Designing a minibinder against a putative bacterial pre-16S rRNA nuclease

The target is a putative pre-16S rRNA nuclease from bacteria, or possibly one domain of it.

Target sequence: MTWRRRWLAIDLGDRRVGLAVSDPAGMIASPAGFVERRAGKRPPLTALLAKATELEAEGFIVGLPLDQQGEDTPRAEEARRLAQELTTRTGLPAELVDERFTTAAALRAVQAMEGTTRDRKGDVDALAATILLQHALRSMELRTDTAHGPEARNE

Starting minibinder, 93 residues: MIEEKVEKLIDNFIKFFRGMHEERVKAFKRLLRRYAEELLKTGDLDEEKLYKDYEKITNSSWEPYEDIQLAALGYFLWRVKRLAEEEEEEEEQ

The site on the target combines a loop and strand running from D23 to P31 with a helical surface between A105 and E141. It offers nonpolar side chains, including M27, I28, M113, L127 and I131, alongside charged ones such as E114, D123 and R138. The starting binder meets it with helices 1, 3 and 4.

The structures and outcomes described here all come from computation, and none has been measured. Each trial edits the parent sequence, meaning the best binder so far, and is compared with it.

Trial 1. Two edits in helix 4, E to H at position 66 and A to E at position 71, sharply decrease predicted affinity. In the parent sequence, E66 forms a salt bridge with target R138, and A71 rests against target T130 and I131. The variant cannot be placed reliably on the target. Losing the bridge or crowding a carboxylate into alanine's space could each be responsible.

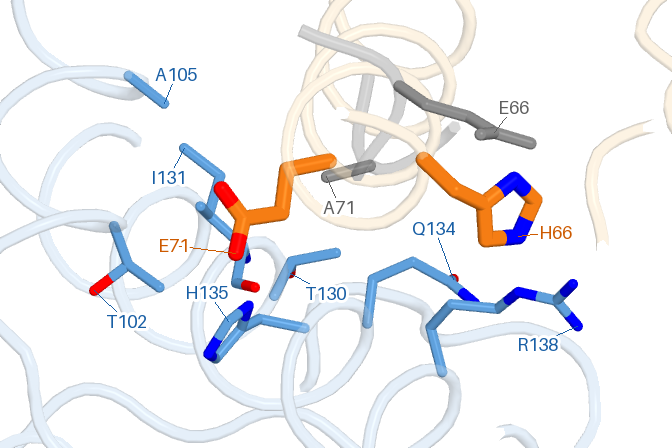
E to H at position 66 and A to E at position 71 near target T130, I131 and R138, with old side chains gray, new ones orange and target residues blue. In every panel, a dashed line is a polar contact in that particular model; the text follows the consensus of the predictions, so the two can differ.

Trial 2. Combining F to Y at position 16 with D to V at position 67 is predicted to improve binding. In helix 1, Y16 keeps the contact with target A109 and adds A112. In helix 4, V67 gives up aspartate's hydrogen bond to target H135 but lies against Q134, H135 and R138, plausibly using their nonpolar portions. Elsewhere, binder Y51 gains a hydrogen bond to target E141, while binder W62 and L70 reach target R138 and I28, respectively. Both edits are carried forward.

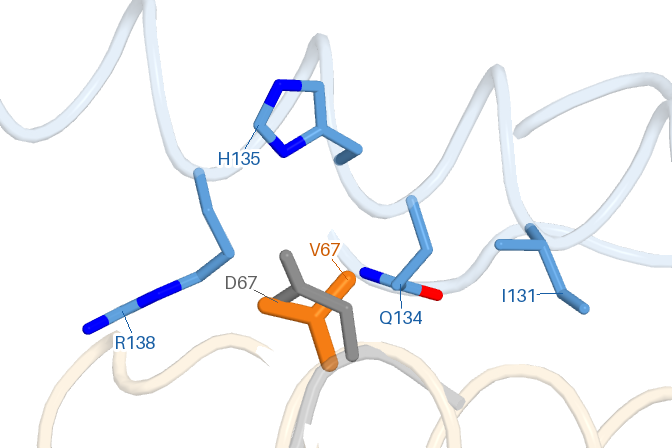
D to V at position 67, beside target I131, Q134, H135 and R138.

Trial 3. With E to Q at position 47 and I to V at position 68, the design underperforms in silico. In helix 3, Q47 removes a negative charge near target D23 but loses target I28. In helix 4, the shorter V68 still touches target A105 and I131. Binder L70 also leaves I28, and binder Y75 loses a hydrogen bond to target D123. These losses may outweigh any relief from repulsion.

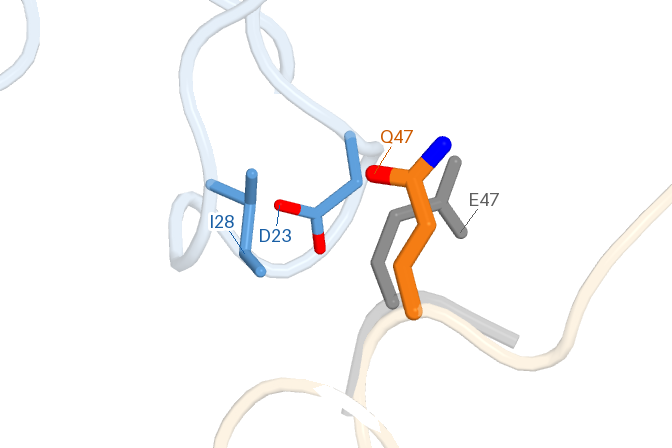
E to Q at position 47, with target D23 and I28.

Trial 4. A to K at position 72 and Y to F at position 75 are together predicted to impair binding severely. In helix 4, A72 only grazes target M113 and L127, while Y75 hydrogen bonds to target E114 and D123. No dependable model of the new complex emerges. Lysine would bring a charge to a nonpolar patch, and phenylalanine cannot form those bonds, so this trial leaves both under suspicion.

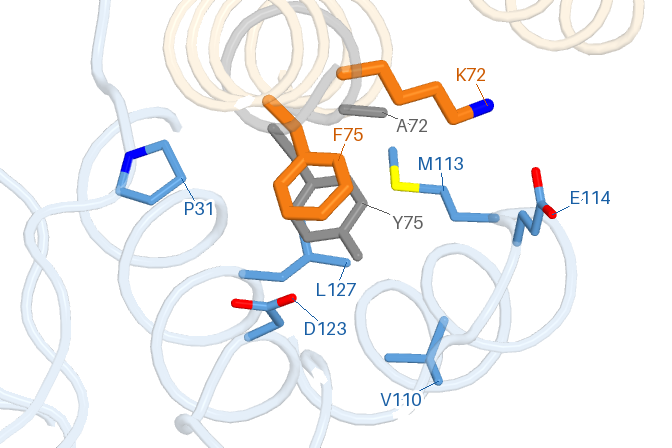
A to K at position 72 and Y to F at position 75, near target M113, E114, D123 and L127.

Trial 5. Predicted affinity decreases on reverting Y to F at position 16. The ring keeps target A109 but loses A112. Binder E47 and L70 lose target I28, and binder Y51 no longer bonds to target E141. This single edit supports a contribution from the tyrosine hydroxyl, perhaps through how the binder sits, since it has no evident hydrogen-bond partner on the target.

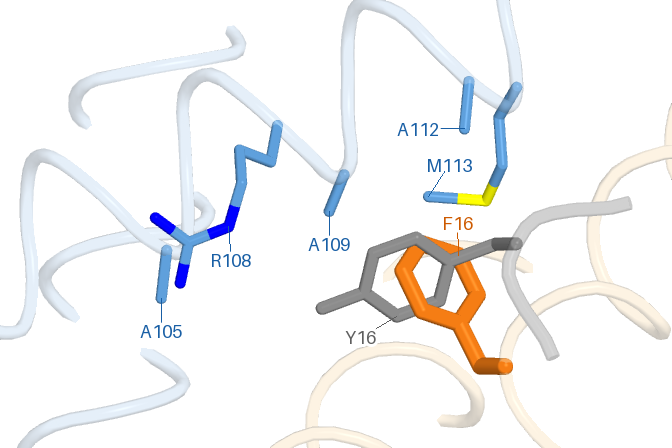
Y to F at position 16, facing target A109, A112 and M113.

Trial 6. A variant carrying Y to F at position 16, E to T at position 47 and S to I at position 61 underperforms in silico. Here F16 retains target A109 and A112, and T47 replaces a like-charge approach to target D23 with a hydrogen bond. Loop residue I61, like the serine, only brushes target R138. Binder I68 loses target I131, but the contacts at the edited positions do not explain the decline.

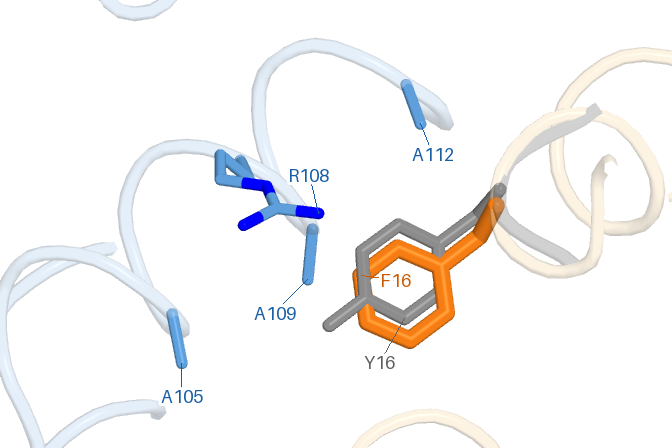
Y to F at position 16, alongside target A105, R108, A109 and A112.

Trial 7. L to R at position 70, Y to F at position 75 and R to K at position 79 greatly decrease predicted affinity. Beforehand, these helix 4 positions supply packing against target I28 and Q134, hydrogen bonds to E114 and D123, and a salt bridge to E114, respectively. The variant's placement is too uncertain to give contacts. A charge beside nonpolar I28 is a plausible problem, though no edit is isolated.

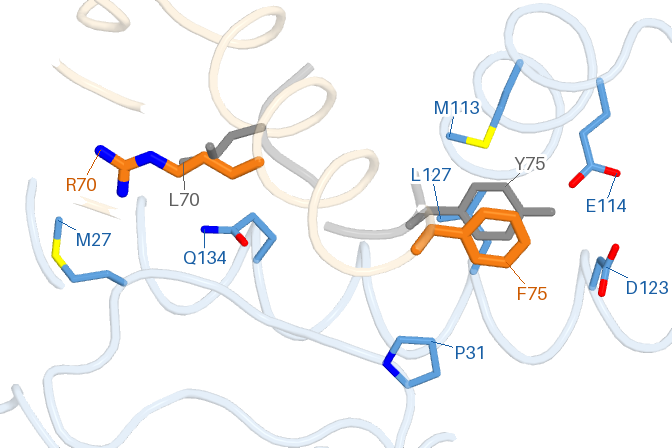
L to R at position 70 and Y to F at position 75, near target P31, E114, D123 and Q134.

Trial 8. With S to I at position 61, A to L at position 72 and Y to F at position 75, the design outperforms the parent sequence in silico. L72 settles against target M113 and L127, which alanine scarcely reaches. F75 loses tyrosine's hydrogen bonds and its M113 contact but stays against target P31, D123 and L127. I61 has no persistent target contact, and binder I68 and L70 lose target I131 and I28, respectively. Better nonpolar filling by L72 is the likeliest benefit, although it is not tested alone. F75 is evidently tolerable in this setting, and all three edits are carried forward.

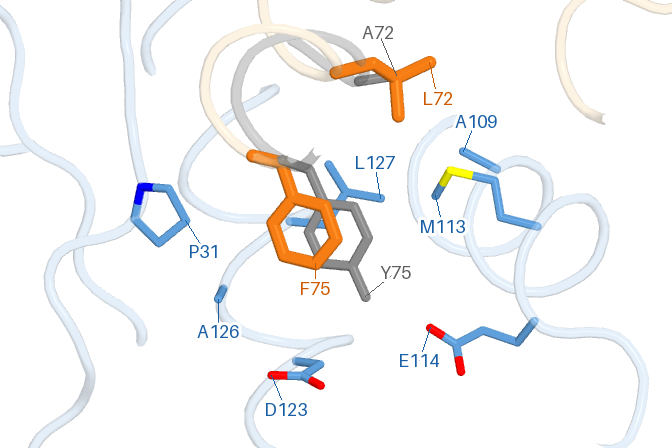
A to L at position 72 and Y to F at position 75, with target P31, M113, D123 and L127.

Trial 9. M to G at position 1 leaves predicted affinity essentially unchanged. Neither residue at this end of the binder engages the target consistently, which fits the neutral result. The parent sequence keeps M1.

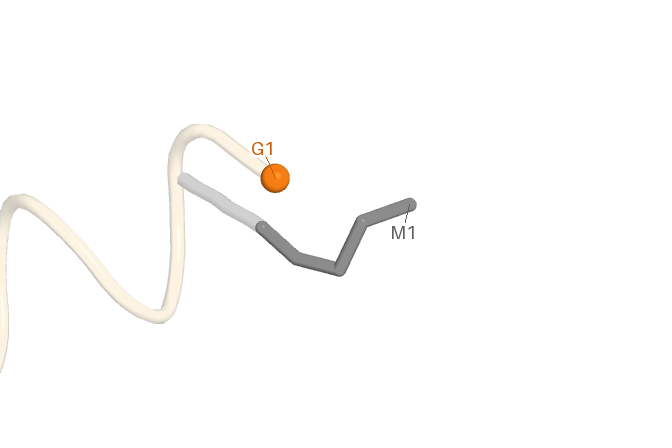
M to G at position 1, with no target residue near enough to draw.

Trial 10. R to K at position 18, Y to F at position 51 and R to I at position 82 are predicted to impair binding strongly. Loop residue 18 loses a faint contact with target A112, and I82 in helix 4 gains one with target R120. In helix 3, F51 covers target M27 and I28 as tyrosine does. Binder Y16 and L70 even regain contacts, so the interface offers no clear explanation.

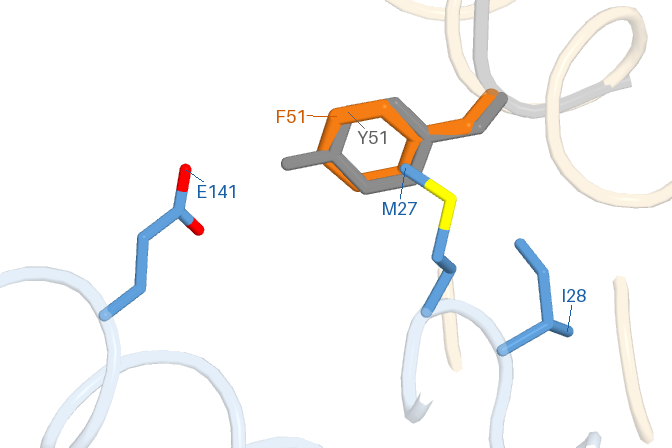
Y to F at position 51, near target M27, I28 and E141.

Trial 11. Pairing F to H at position 13 with G to M at position 74 decreases predicted affinity. In helix 1, H13 loses phenylalanine's contact with target M113. In helix 4, M74 lies along target I28, A29 and S30, which glycine only skims. Binder Y16, I68 and L72 gain contacts on the target's helices, while binder E47 and L50 lose target D23 and I28, respectively. The added packing apparently fails to offset the losses.

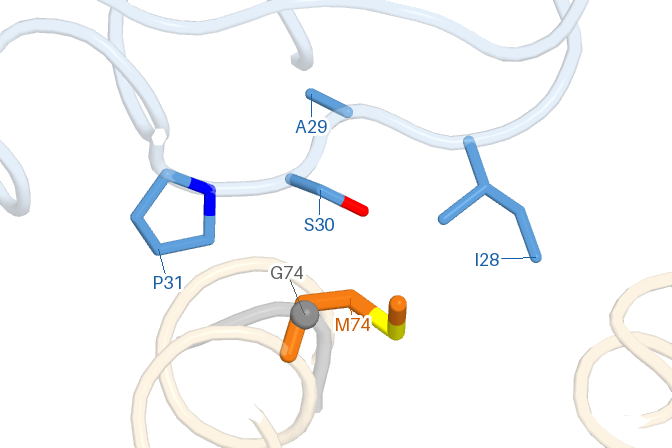
G to M at position 74, beside target I28, A29, S30 and P31.

Trial 12. The single edit P to D at position 64 underperforms in silico. This loop proline has no lasting target contact, whereas aspartate meets target F101. Binder L70 regains target I28, but binder L72 loses target M113. A carboxylate is probably a poor partner for this aromatic surface, and proline may help hold the loop's shape.

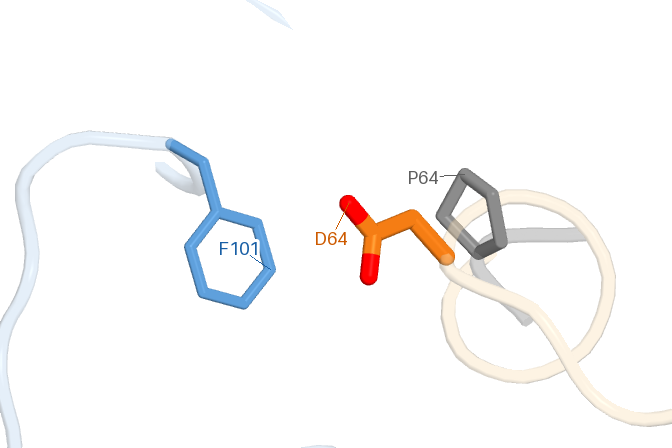
P to D at position 64, next to target F101.

Trial 13. On its own, F to H at position 13 decreases predicted affinity steeply. Phenylalanine sits against target M113, while histidine hardly reaches it. The smaller, more polar ring probably suits methionine less well and may also disturb the binder's own packing. This makes H13 a likely liability in trial 11 too.

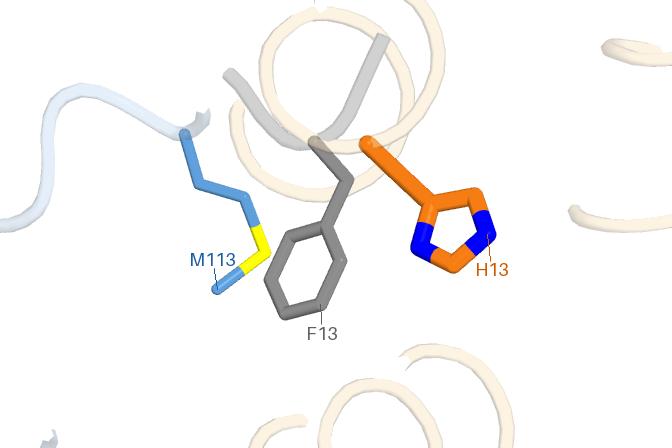
F to H at position 13, with target M113.

Trial 14. E to K at position 47 together with W to Y at position 78 underperforms by a wide margin in silico. K47 touches target D23, I28 and now M27, yet the reversed charge yields no salt bridge. In helix 4, Y78 stays on target P31 with a smaller ring, while binder Y51 loses target I28. Reduced aromatic coverage may matter, but the contacts hardly account for so large a drop.

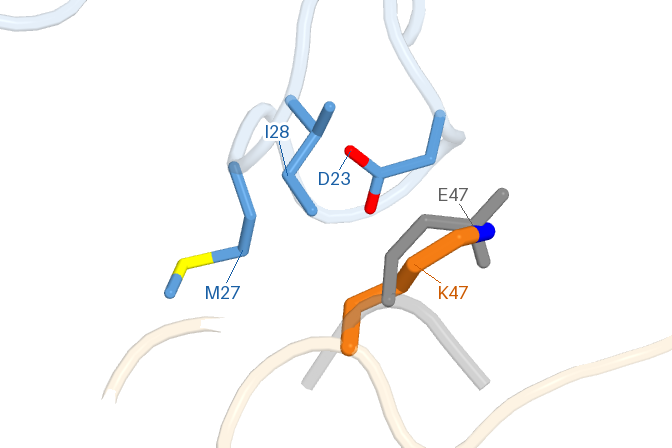
E to K at position 47, facing target D23, M27 and I28.

Trial 15. F to H at position 13 with Y to F at position 16 is predicted to impair binding greatly. Binder H13 and L72 both lose target M113. F16 spreads over target A109, A112 and M113, where the current parent's tyrosine touches only A109. That wider reach does not appear to substitute for phenylalanine at position 13.

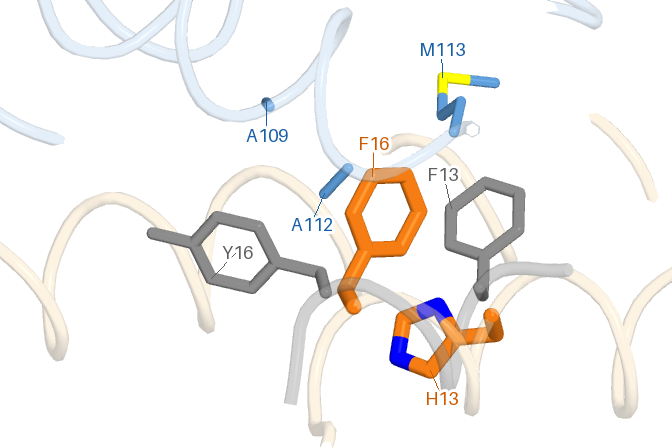
F to H at position 13 and Y to F at position 16, near target A109, A112 and M113.

Trial 16. After Y to L at position 16, E to L at position 47 and E to K at position 48, predicted affinity decreases sharply. L16 adds target A112 and M113, L47 keeps target D23 but loses I28, and K48 in helix 3 firms up a faint contact with target M27. Binder L72 loses M113, and binder R79 approaches the like charge of target R120. Those shifts, or leucine beside charged D23, could contribute.

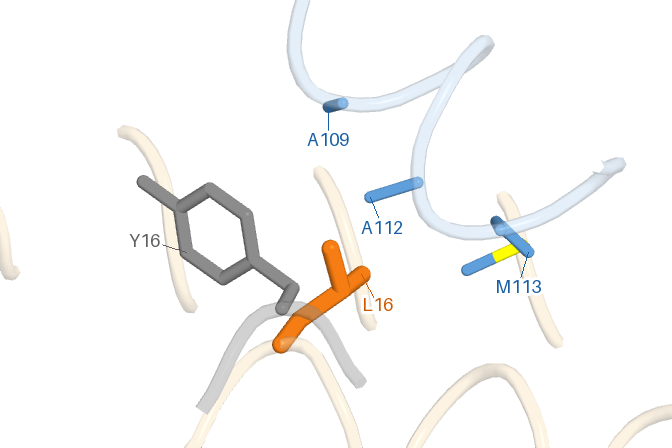
Y to L at position 16, beside target A109, A112 and M113.

Trial 17. N to K at position 12 increases predicted affinity. In the parent sequence, this helix 1 asparagine makes only glancing contact with target M113 and E114. The longer, positive lysine lies against E114 and forms a salt bridge with it. That attraction seems to outweigh the nearby positive charge of target R120. The edit is carried forward.

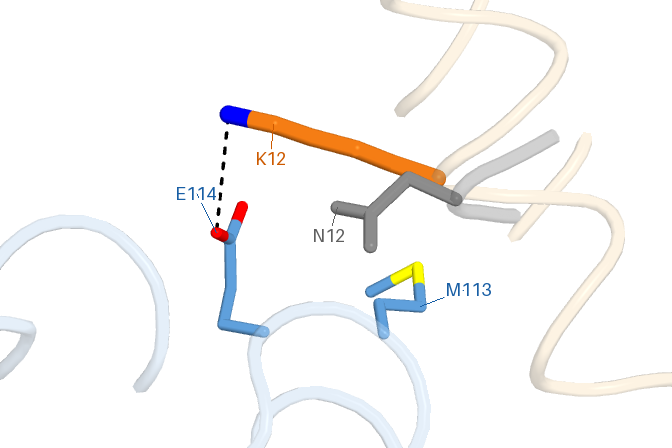
N to K at position 12, with target M113 and E114.

Trial 18. Applied to the new parent sequence, P to D at position 64 is predicted to impair binding. Proline has no regular target partner, and aspartate only brushes target F101 and H135. Binder L70 regains target I28, but binder K12 loses its bridge to target E114, and binder E55 nears the like charge of target E141. Together with trial 12, this suggests that the loop influences how distant parts of the interface sit.

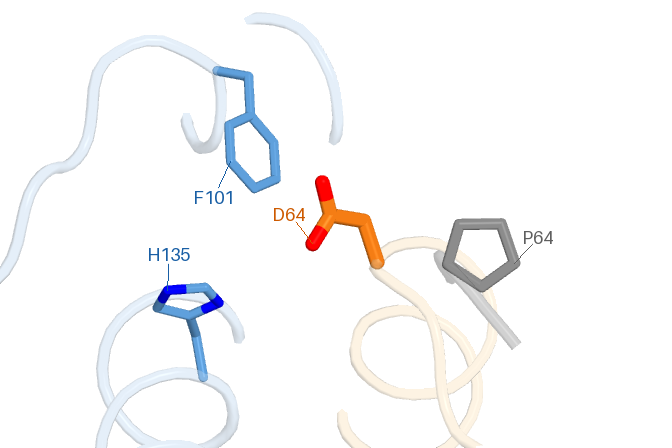
P to D at position 64 near target F101 and H135, with the old binder laid onto the new pose.

The best design is the one from trial 17, which far outperforms the starting binder in silico. It carries K12, Y16, I61, V67, L72 and F75, and its interface is predicted with confidence.

Final sequence: MIEEKVEKLIDKFIKYFRGMHEERVKAFKRLLRRYAEELLKTGDLDEEKLYKDYEKITNSIWEPYEVIQLALLGFFLWRVKRLAEEEEEEEEQ

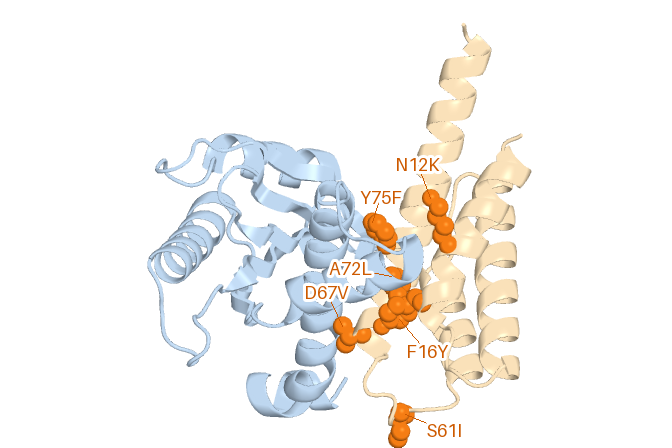
The whole final complex, with the target pale blue, the binder pale orange and side chains that differ from the start as orange spheres.

Against this target, the predictions favor a largely nonpolar face supported by salt bridges. In binder helix 1, they favor phenylalanine at position 13 against target M113, tyrosine at 16 over target A109, and lysine at 12 paired with target E114. These preferences, along with proline at loop position 64, have the clearest support because single edits test them.

The evidence for the rest comes from combined edits and modelled contacts. Binder helix 4 places V67 against target Q134, H135 and R138, I68 on A105, L70 on Q134, and a small A71 against T130 and I131. It continues with a larger aliphatic L72 on target M113 and L127, aromatic F75 and W78 over P31, and a positive R79 bridging to D123. Binder helix 3 covers the target's M27 and I28 loop with L50 and Y51. It also retains E47 despite nearby target D23, since every variant replacing that glutamate, always alongside other edits, underperforms in silico.

The predictions disfavor histidine at binder position 13, aspartate at 64, and combinations that put a charge at 70, 71 or 72. They also caution against judging an edit by added contacts alone, especially when it costs the packing of binder F13 or L72 on target M113.